Researcher: The target is a protein-tyrosine-phosphatase from Pseudomonadota.

Target sequence: MKLRILTVCTGNICRSPVAAALLRALRPDAVLASAGLAAEPGRSADPLTAEVALGLGIDLSGHRARRFSAAMGRETDLILAMAPRHCEDIVRIAPELTGRTFLLDHWCGAIGIPDPYGKPRACHESVVDAILRATESWAERL

Starting minibinder: MKTIEEELKERKEISDKAEKRFEATGNSLDNLTEENEEAYKLFIAFQEYLREKLLELLERKAE

Here is the predicted structure of the unmutated complex.
């Protein structure tokens, strides 16, 4: 009986793929997937995010973006969203998921993880580091 | 003593049952009407209750 966790952001190319990969590394006994509320299906991870993640040993080269759906959420035990707006959108789309939807950084101040898309490398590094700390906080509790 | 994995699985089952009960009374999560508004509010309140209780469990686990 494996714990199933879904990480969610907007595009599923920067934040949620990194979160899923990091949490999978910390909890190899769980099933991790990711999705985006406005994802274009099939897109690869953002190249700059992927480069930064590789520095932590996370290989995103096989990642392909998926569009979030209520069905995906129903199949999971826990949904971890990158920002408060994502939580709001998930609840609006699929109110039945309210009880399993939380911020990834809930234990780290709950301010949300900023979108690094289109930003300089330093922003991607800061975002990936924030995701690492947030996934560690969940791994300690799970 | 239940593991966190068991707690999360059980809570998903409880939530799934609540959704089925909401639908079995002729209500729909896809369409809000005046007829189902009160039932919908109760369903959402229950979802928020489940969320709050999980957070309480997880706070204790991290001590």
């Amino acid at each position: 009986m494996k714990l199933r966790i879904l990480t969610v952001c907007t595009g599923n190319i920067c934040r949620s793929p990194v979160a899923a990969a990091l949490l999978r590394a910390l909890r190899p006994d769980a099933v991790l997937a990711s999705a985006g509320l406005a994802a274009e299906p099939g897109r690869s991870a953002d190249p700059l995010t992927a480069e930064v993640a590789l520095g932590l040993g996370i290989d995103l080269s096989g990642h392909r973006a998926r569009r979030f759906s209520a069905a995906m959420g129903r199949e999971t035990d826990l949904i971890l969203a990158m920002a408060p707006r994502h939580c709001e959108d998930i609840v609006r789309i699929a109110p039945e998921l309210t009880g399993r939807t939380f911020l990834l950084d809930h234990w780290c101040g709950a301010i949300g993880i900023p979108d690094p898309y289109g930003k300089p490398r330093a922003c991607h590094e800061s975002v990936v580091d924030a995701i690492l700390r947030a996934t560690e906080s969940w791994a300690e509790r799970l | 003593m239940k593991t966190i994995e068991e707690e999360l699985k059980e809570r998903k089952e409880i939530s799934d049952k609540a959704e089925k009960r909401f639908e079995a009374t002729g209500n729909s999560l896809d369409n809000l009407t005046e007829e189902n508004e009160e039932a919908y509010k109760l369903f959402i309140a229950f979802q928020e209750y489940l969320r709050e209780k999980l957070l309480e469990l997880l706070e204790r686990k991290a001590e």

Modeller: All structures here are computed, and every effect on binding is a prediction drawn from them, not a measurement.

Researcher: Is R51N, in the binder's second helix, an improvement over the starting design, our first reference?

Modeller: No, it is predicted to be on par. R51 lies against target G99 and F102 and hydrogen-bonds to the T101 backbone. Asparagine still touches G99 and F102 but bonds to the target's T98 backbone instead, which may compensate. The reference stays.

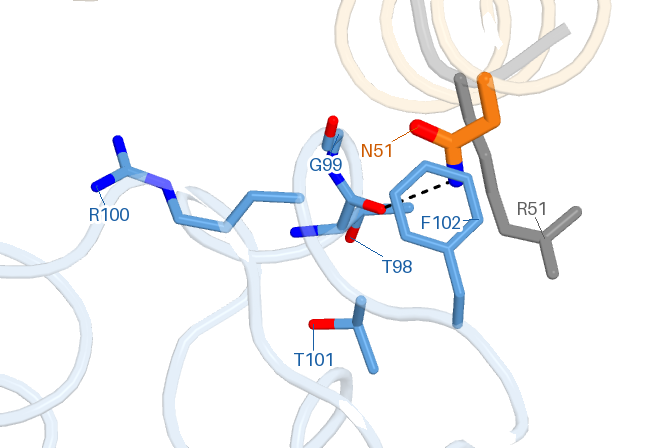
R51N near target T98, G99, T101 and F102, with the old side chain gray, the new one orange and target residues blue. Here and below, any dashes link polar atoms that lie close in one sampled model; some don't hold up in repeat predictions, and the text doesn't count them.

Researcher: Is L50A, next door, worth synthesizing for tighter binding?

Modeller: No, it probably binds worse, and its placement on the target becomes uncertain. L50 only grazes target G99, so lost contact explains little. The leucine may instead support the binder's own fold.

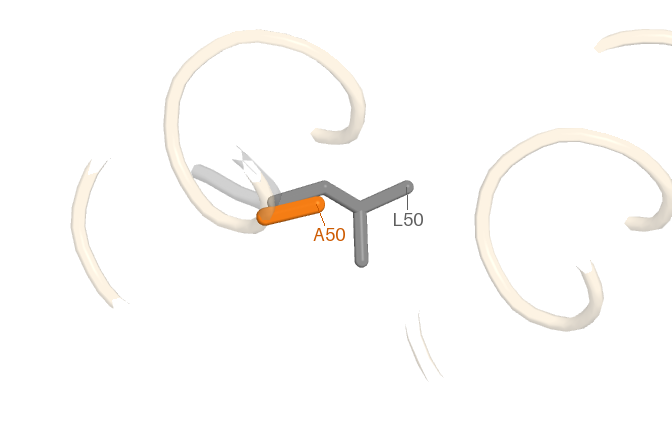
L50A, with no target residue near enough to draw.

Researcher: How does R11S, in the first helix, look?

Modeller: Very promising: predicted binding improves greatly, and this becomes the reference. R11 merely brushes target G99 and serine makes no lasting contact, so the contacts don't explain the gain. Perhaps a long, positive side chain is a burden here.

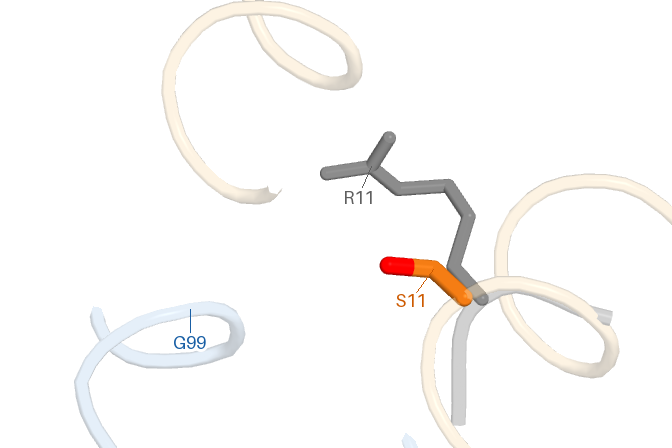
R11S beside target G99.

Researcher: What is the expected affinity change for K12Q?

Modeller: A large decrease. K12 runs along target E75, T76 and D77 and hydrogen-bonds to the R74 backbone. Glutamine bonds to D77 and touches R100, but gives up the rest, and binder K9 loses its salt bridge to D77. This acidic stretch seems to favor a positive charge, despite target R100 nearby.

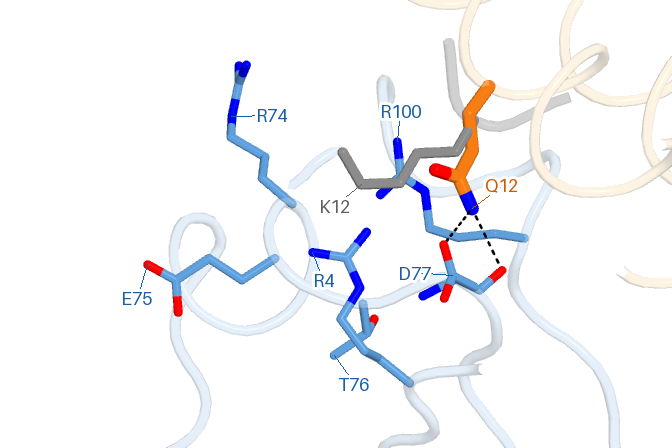
K12Q among target R74, E75, T76, D77 and R100.

Researcher: Would D30Y, in the loop between the helices, outcompete the reference?

Modeller: Yes, plausibly: it is predicted to bind better. The aspartate has no stable contact, whereas tyrosine reaches far enough to hydrogen-bond with target R74 and E96. That likely adds an anchor for the loop. R11S/D30Y is now the reference.

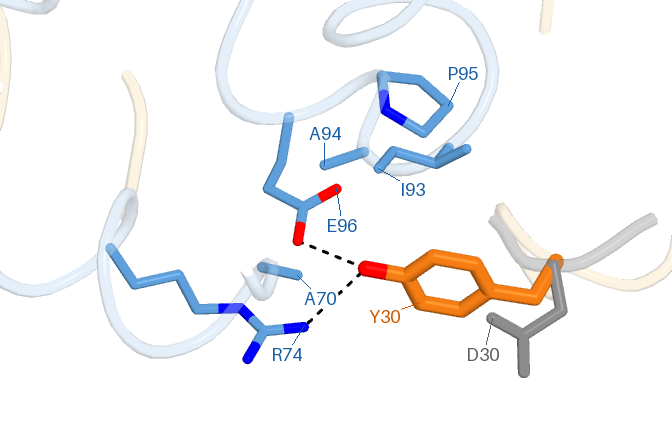
D30Y near target R74, P95 and E96.

Researcher: Good or bad for binding: A62G, near the binder's C-terminus?

Modeller: Neither, by prediction. Removing the methyl group loosens contact with target R141, while binder L58 gains a backbone hydrogen bond to that residue. The two may offset each other.

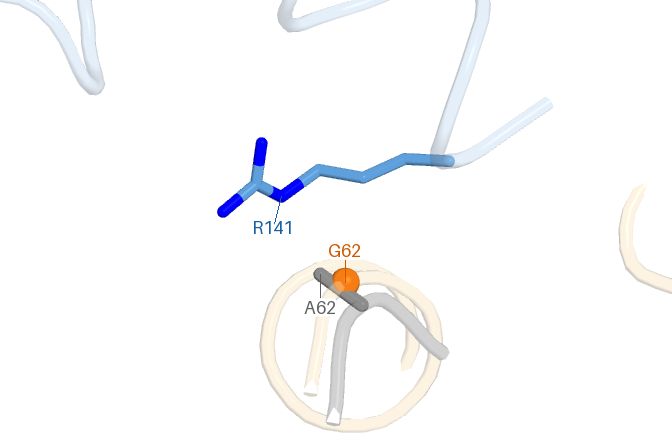
A62G next to target R141.

Researcher: Does L55F, in the second helix, improve on the reference?

Modeller: No, it is a predicted step backward. Leucine nestles against target F102, H106 and W107. Phenylalanine loses F102, and a new bond from binder K61 to the target's R141 backbone doesn't make up the difference. A rigid ring apparently fits this aromatic patch less well.

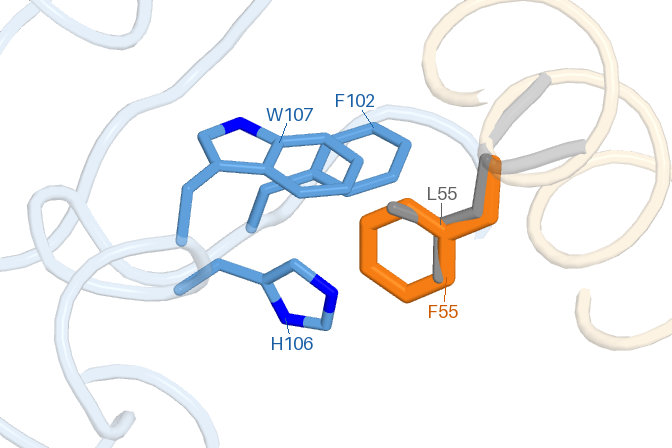
L55F against target F102, H106 and W107.

Researcher: Is K9Y/R51M, with a substitution in each helix, worth making?

Modeller: No, it probably binds far worse, and no reliable bound arrangement emerges. K9 had a salt bridge to target D77, a bond to the K2 backbone and contact with M1. Tyrosine lacks the charge, and methionine cannot donate R51's hydrogen bond to target T101. Either substitution, or both, could be responsible.

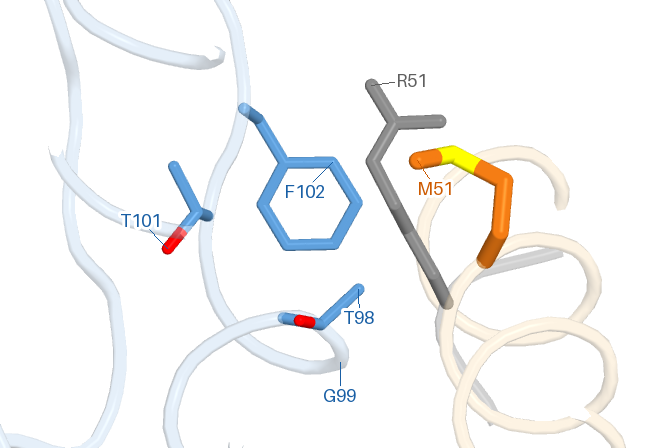
R51M, overlaid on the earlier design's pose, near target T98, G99, T101 and F102.

Researcher: How does E19Y, in the first helix, look?

Modeller: Unremarkable, with predicted binding unchanged. E19 forms a salt bridge with target R74 but also sits against the negative E96. Tyrosine touches both without a charge, so losing attraction and repulsion together may even out.

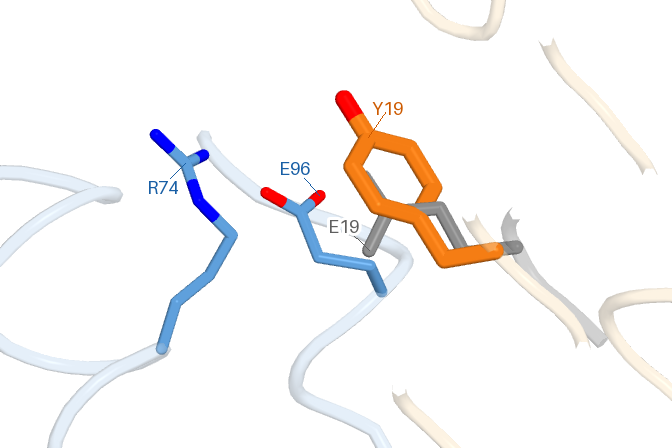
E19Y by target R74 and E96.

Researcher: What affinity change is expected for Y40I, in the second helix?

Modeller: None to speak of. The tyrosine rests on target P95, and isoleucine loses that contact at no evident cost. Binder I44 also meets P95 in the reference, which may make Y40 dispensable.

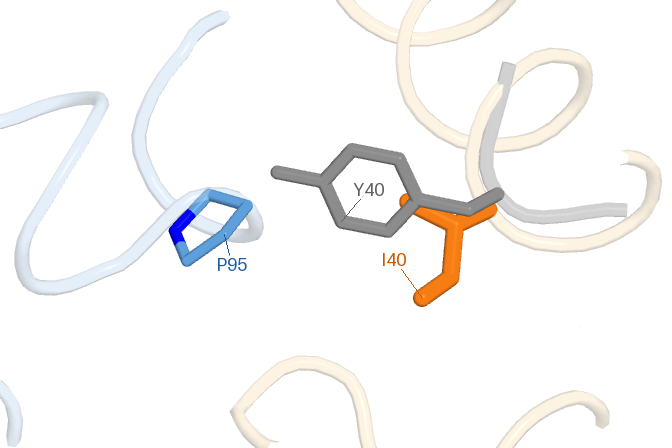
Y40I near target P95.

Researcher: Would Y40F outcompete the reference?

Modeller: Plausibly not; the predictions are evenly matched. Phenylalanine keeps the ring against target P95, so the hydroxyl seems to add little. Y40 stays.

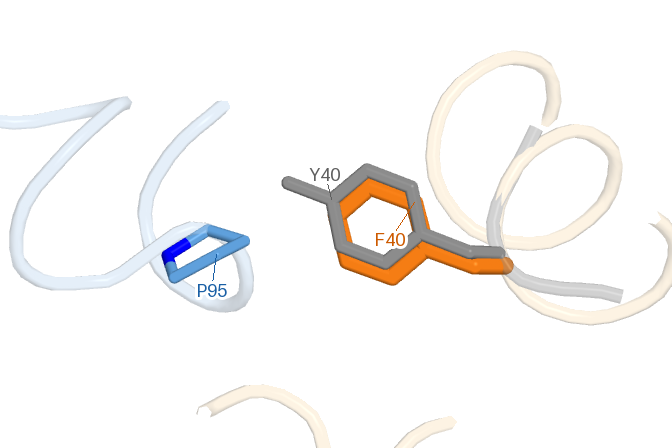
Y40F beside target P95.

Researcher: Good or bad: Q47F/L50F, both in the second helix?

Modeller: Very bad, by prediction. Q47 touches target E96 and T98 and hydrogen-bonds to the G99 backbone. F47 retains only T98, F50 finds no lasting partner, and binder F43 loses target E96. The lost polar bond or crowding from the rings could be to blame, but the substitutions can't be separated.

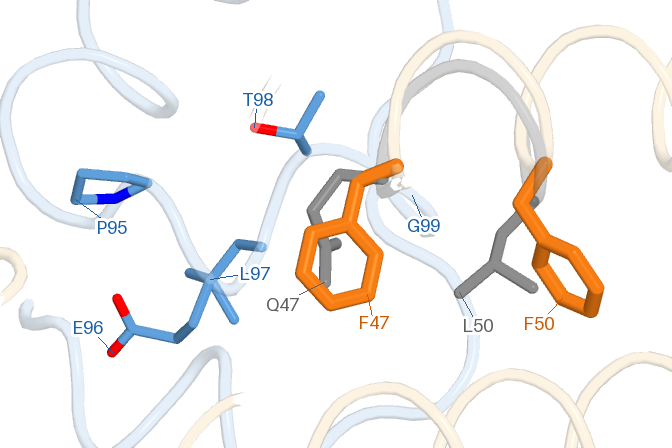
Q47F/L50F by target E96, T98 and G99.

Researcher: Is L8K, in the first helix, an improvement?

Modeller: No, it is a large predicted step backward, with no dependable docking position. L8 leans on target L3. Placing a charge against that nonpolar side chain is probably costly.

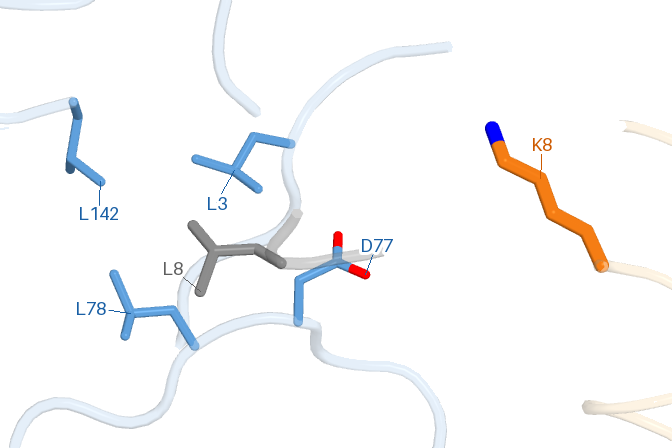
L8K, overlaid on the earlier design's pose, near target L3, D77, L78 and L142.

Researcher: Is E19T/K61N worth synthesizing?

Modeller: Yes, it likely binds better. Threonine touches target E96 without glutamate's repelling charge, and binder E23 takes over the salt bridge to target R74. N61 hydrogen-bonds to the target's R141 backbone, where lysine simply lay against that residue. Binder S15 also gains a bond to target R100, and Y30 a contact with target P95. Neither substitution can be credited alone, and both join R11S and D30Y in the reference.

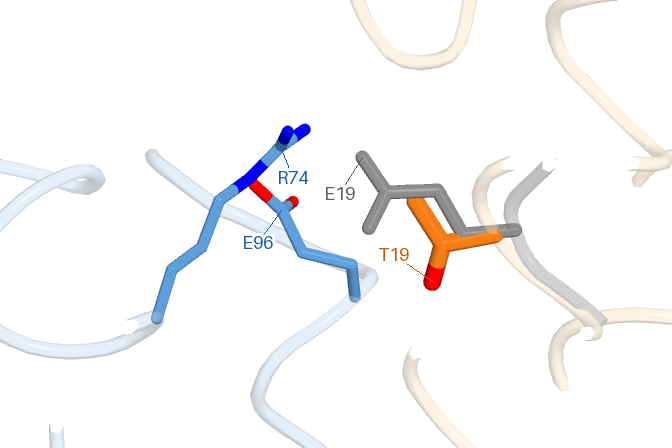
E19T by target R74 and E96.

Researcher: How does E5K, near the binder's N-terminus, look?

Modeller: Predicted binding is about the same. E5 forms a salt bridge with target R27 but lies near the negative D29. Lysine drops that bridge, bonds to the target's M1 backbone and still touches L3. These mixed surroundings seem to accept either charge.

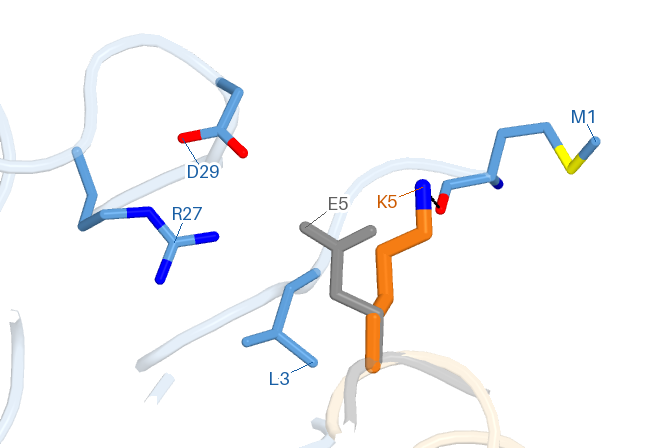
E5K among target M1, L3, R27 and D29.

Researcher: What is the expected affinity change for L58F, in the second helix?

Modeller: Essentially none. Leucine already meets target W107, W138 and R141, and the ring extends to L78, F102 and L142 as well. There is room for it, but the contacts don't explain why the wider coverage earns nothing. L58 stays.

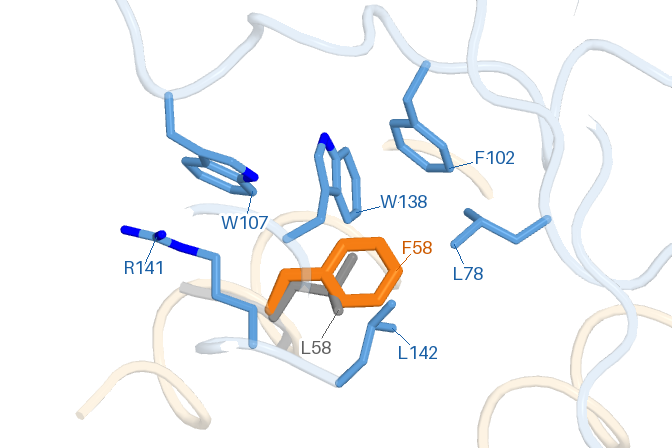
L58F amid target L78, F102, W107, W138, R141 and L142.

Researcher: Would K12L outcompete the reference?

Modeller: No, it is predicted to lose by a wide margin. Leucine touches target D77 and R100 but cannot make lysine's bond to the R74 backbone. Binder K9 also loses its bond to target K2, and S15 its bonds to target E96 and R100. Together with K12Q, this suggests that neither a neutral polar group nor a greasy one replaces lysine's reach and charge.

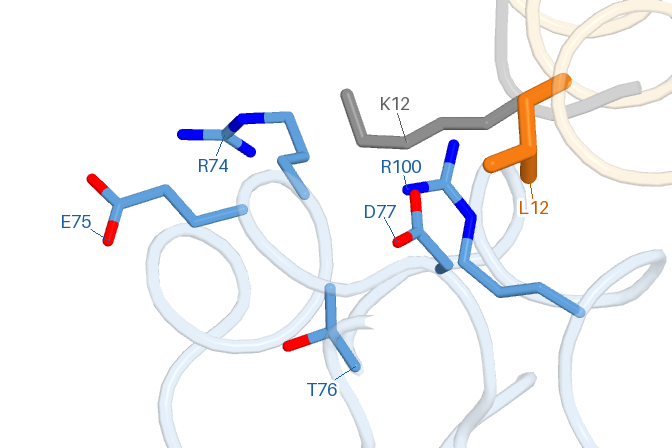
K12L among target R74, E75, T76, D77 and R100.

Researcher: Good or bad: L8I/N61K?

Modeller: Neither, in the predictions. Isoleucine keeps target L3 and adds D77 and L78. The restored K61 touches target R141 and bonds to the R141 and L142 backbones, while binder S15 loses its bond to the target's E96 backbone. Both substitutions seem tolerated, though opposing effects could be hidden. The reference stays.

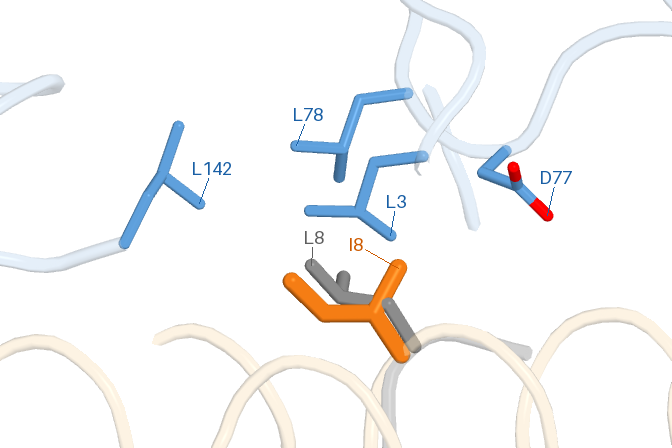
L8I near target L3, D77, L78 and L142.

Researcher: Is A62G an improvement on the current reference?

Modeller: No, it is again predicted to be on par. Alanine rests against target R141, while glycine only skims E140 and R141. That methyl group appears to matter little.

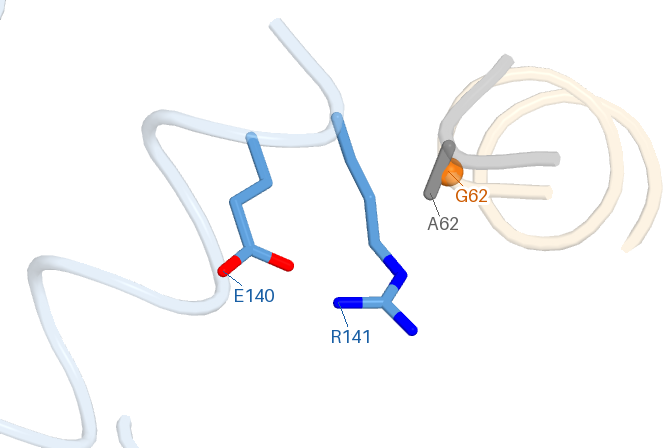
A62G beside target E140 and R141.

Researcher: Which design comes out best, and what does this target want from a binder?

Modeller: The best is R11S/E19T/D30Y/K61N, predicted to bind far better than the starting design.

Final sequence: MKTIEEELKESKEISDKATKRFEATGNSLYNLTEENEEAYKLFIAFQEYLREKLLELLERNAE

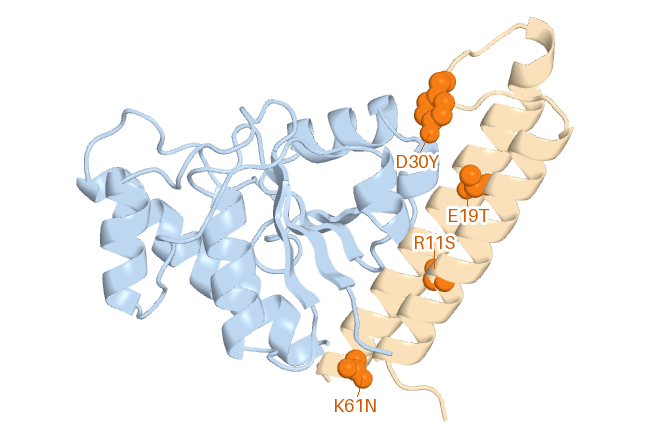
The whole final complex, with the target pale blue, the binder pale orange and side chains that differ from the start as orange spheres.

Modeller: In the first helix, the predictions favor a nonpolar side chain at binder position 8 against target L3, and lysine at 12 along target R74 to D77. Keeping K9 paired with target D77 is prudent, though it is never changed alone. At 11, small serine is strongly favored over arginine.

Around target R74 and E96, they favor tyrosine at binder position 30 for its reach and hydrogen bonds. Threonine at 19 is favored in combination with asparagine at 61, which bonds to the target's R141 backbone.

In the second helix, they favor keeping Q47 and L50 together, a hydrogen-bond donor at 51 facing the target backbone around T98 to T101, and leucine at 55 on the target's aromatic patch. Position 58 accepts leucine or phenylalanine, and 5, 40 and 62 tolerate the changes tried.

The things to avoid are lysine at 8, a neutral residue at 12, alanine at 50, phenylalanine at 55, and the pairs K9Y/R51M and Q47F/L50F. Touching more of the target does not by itself improve predicted binding.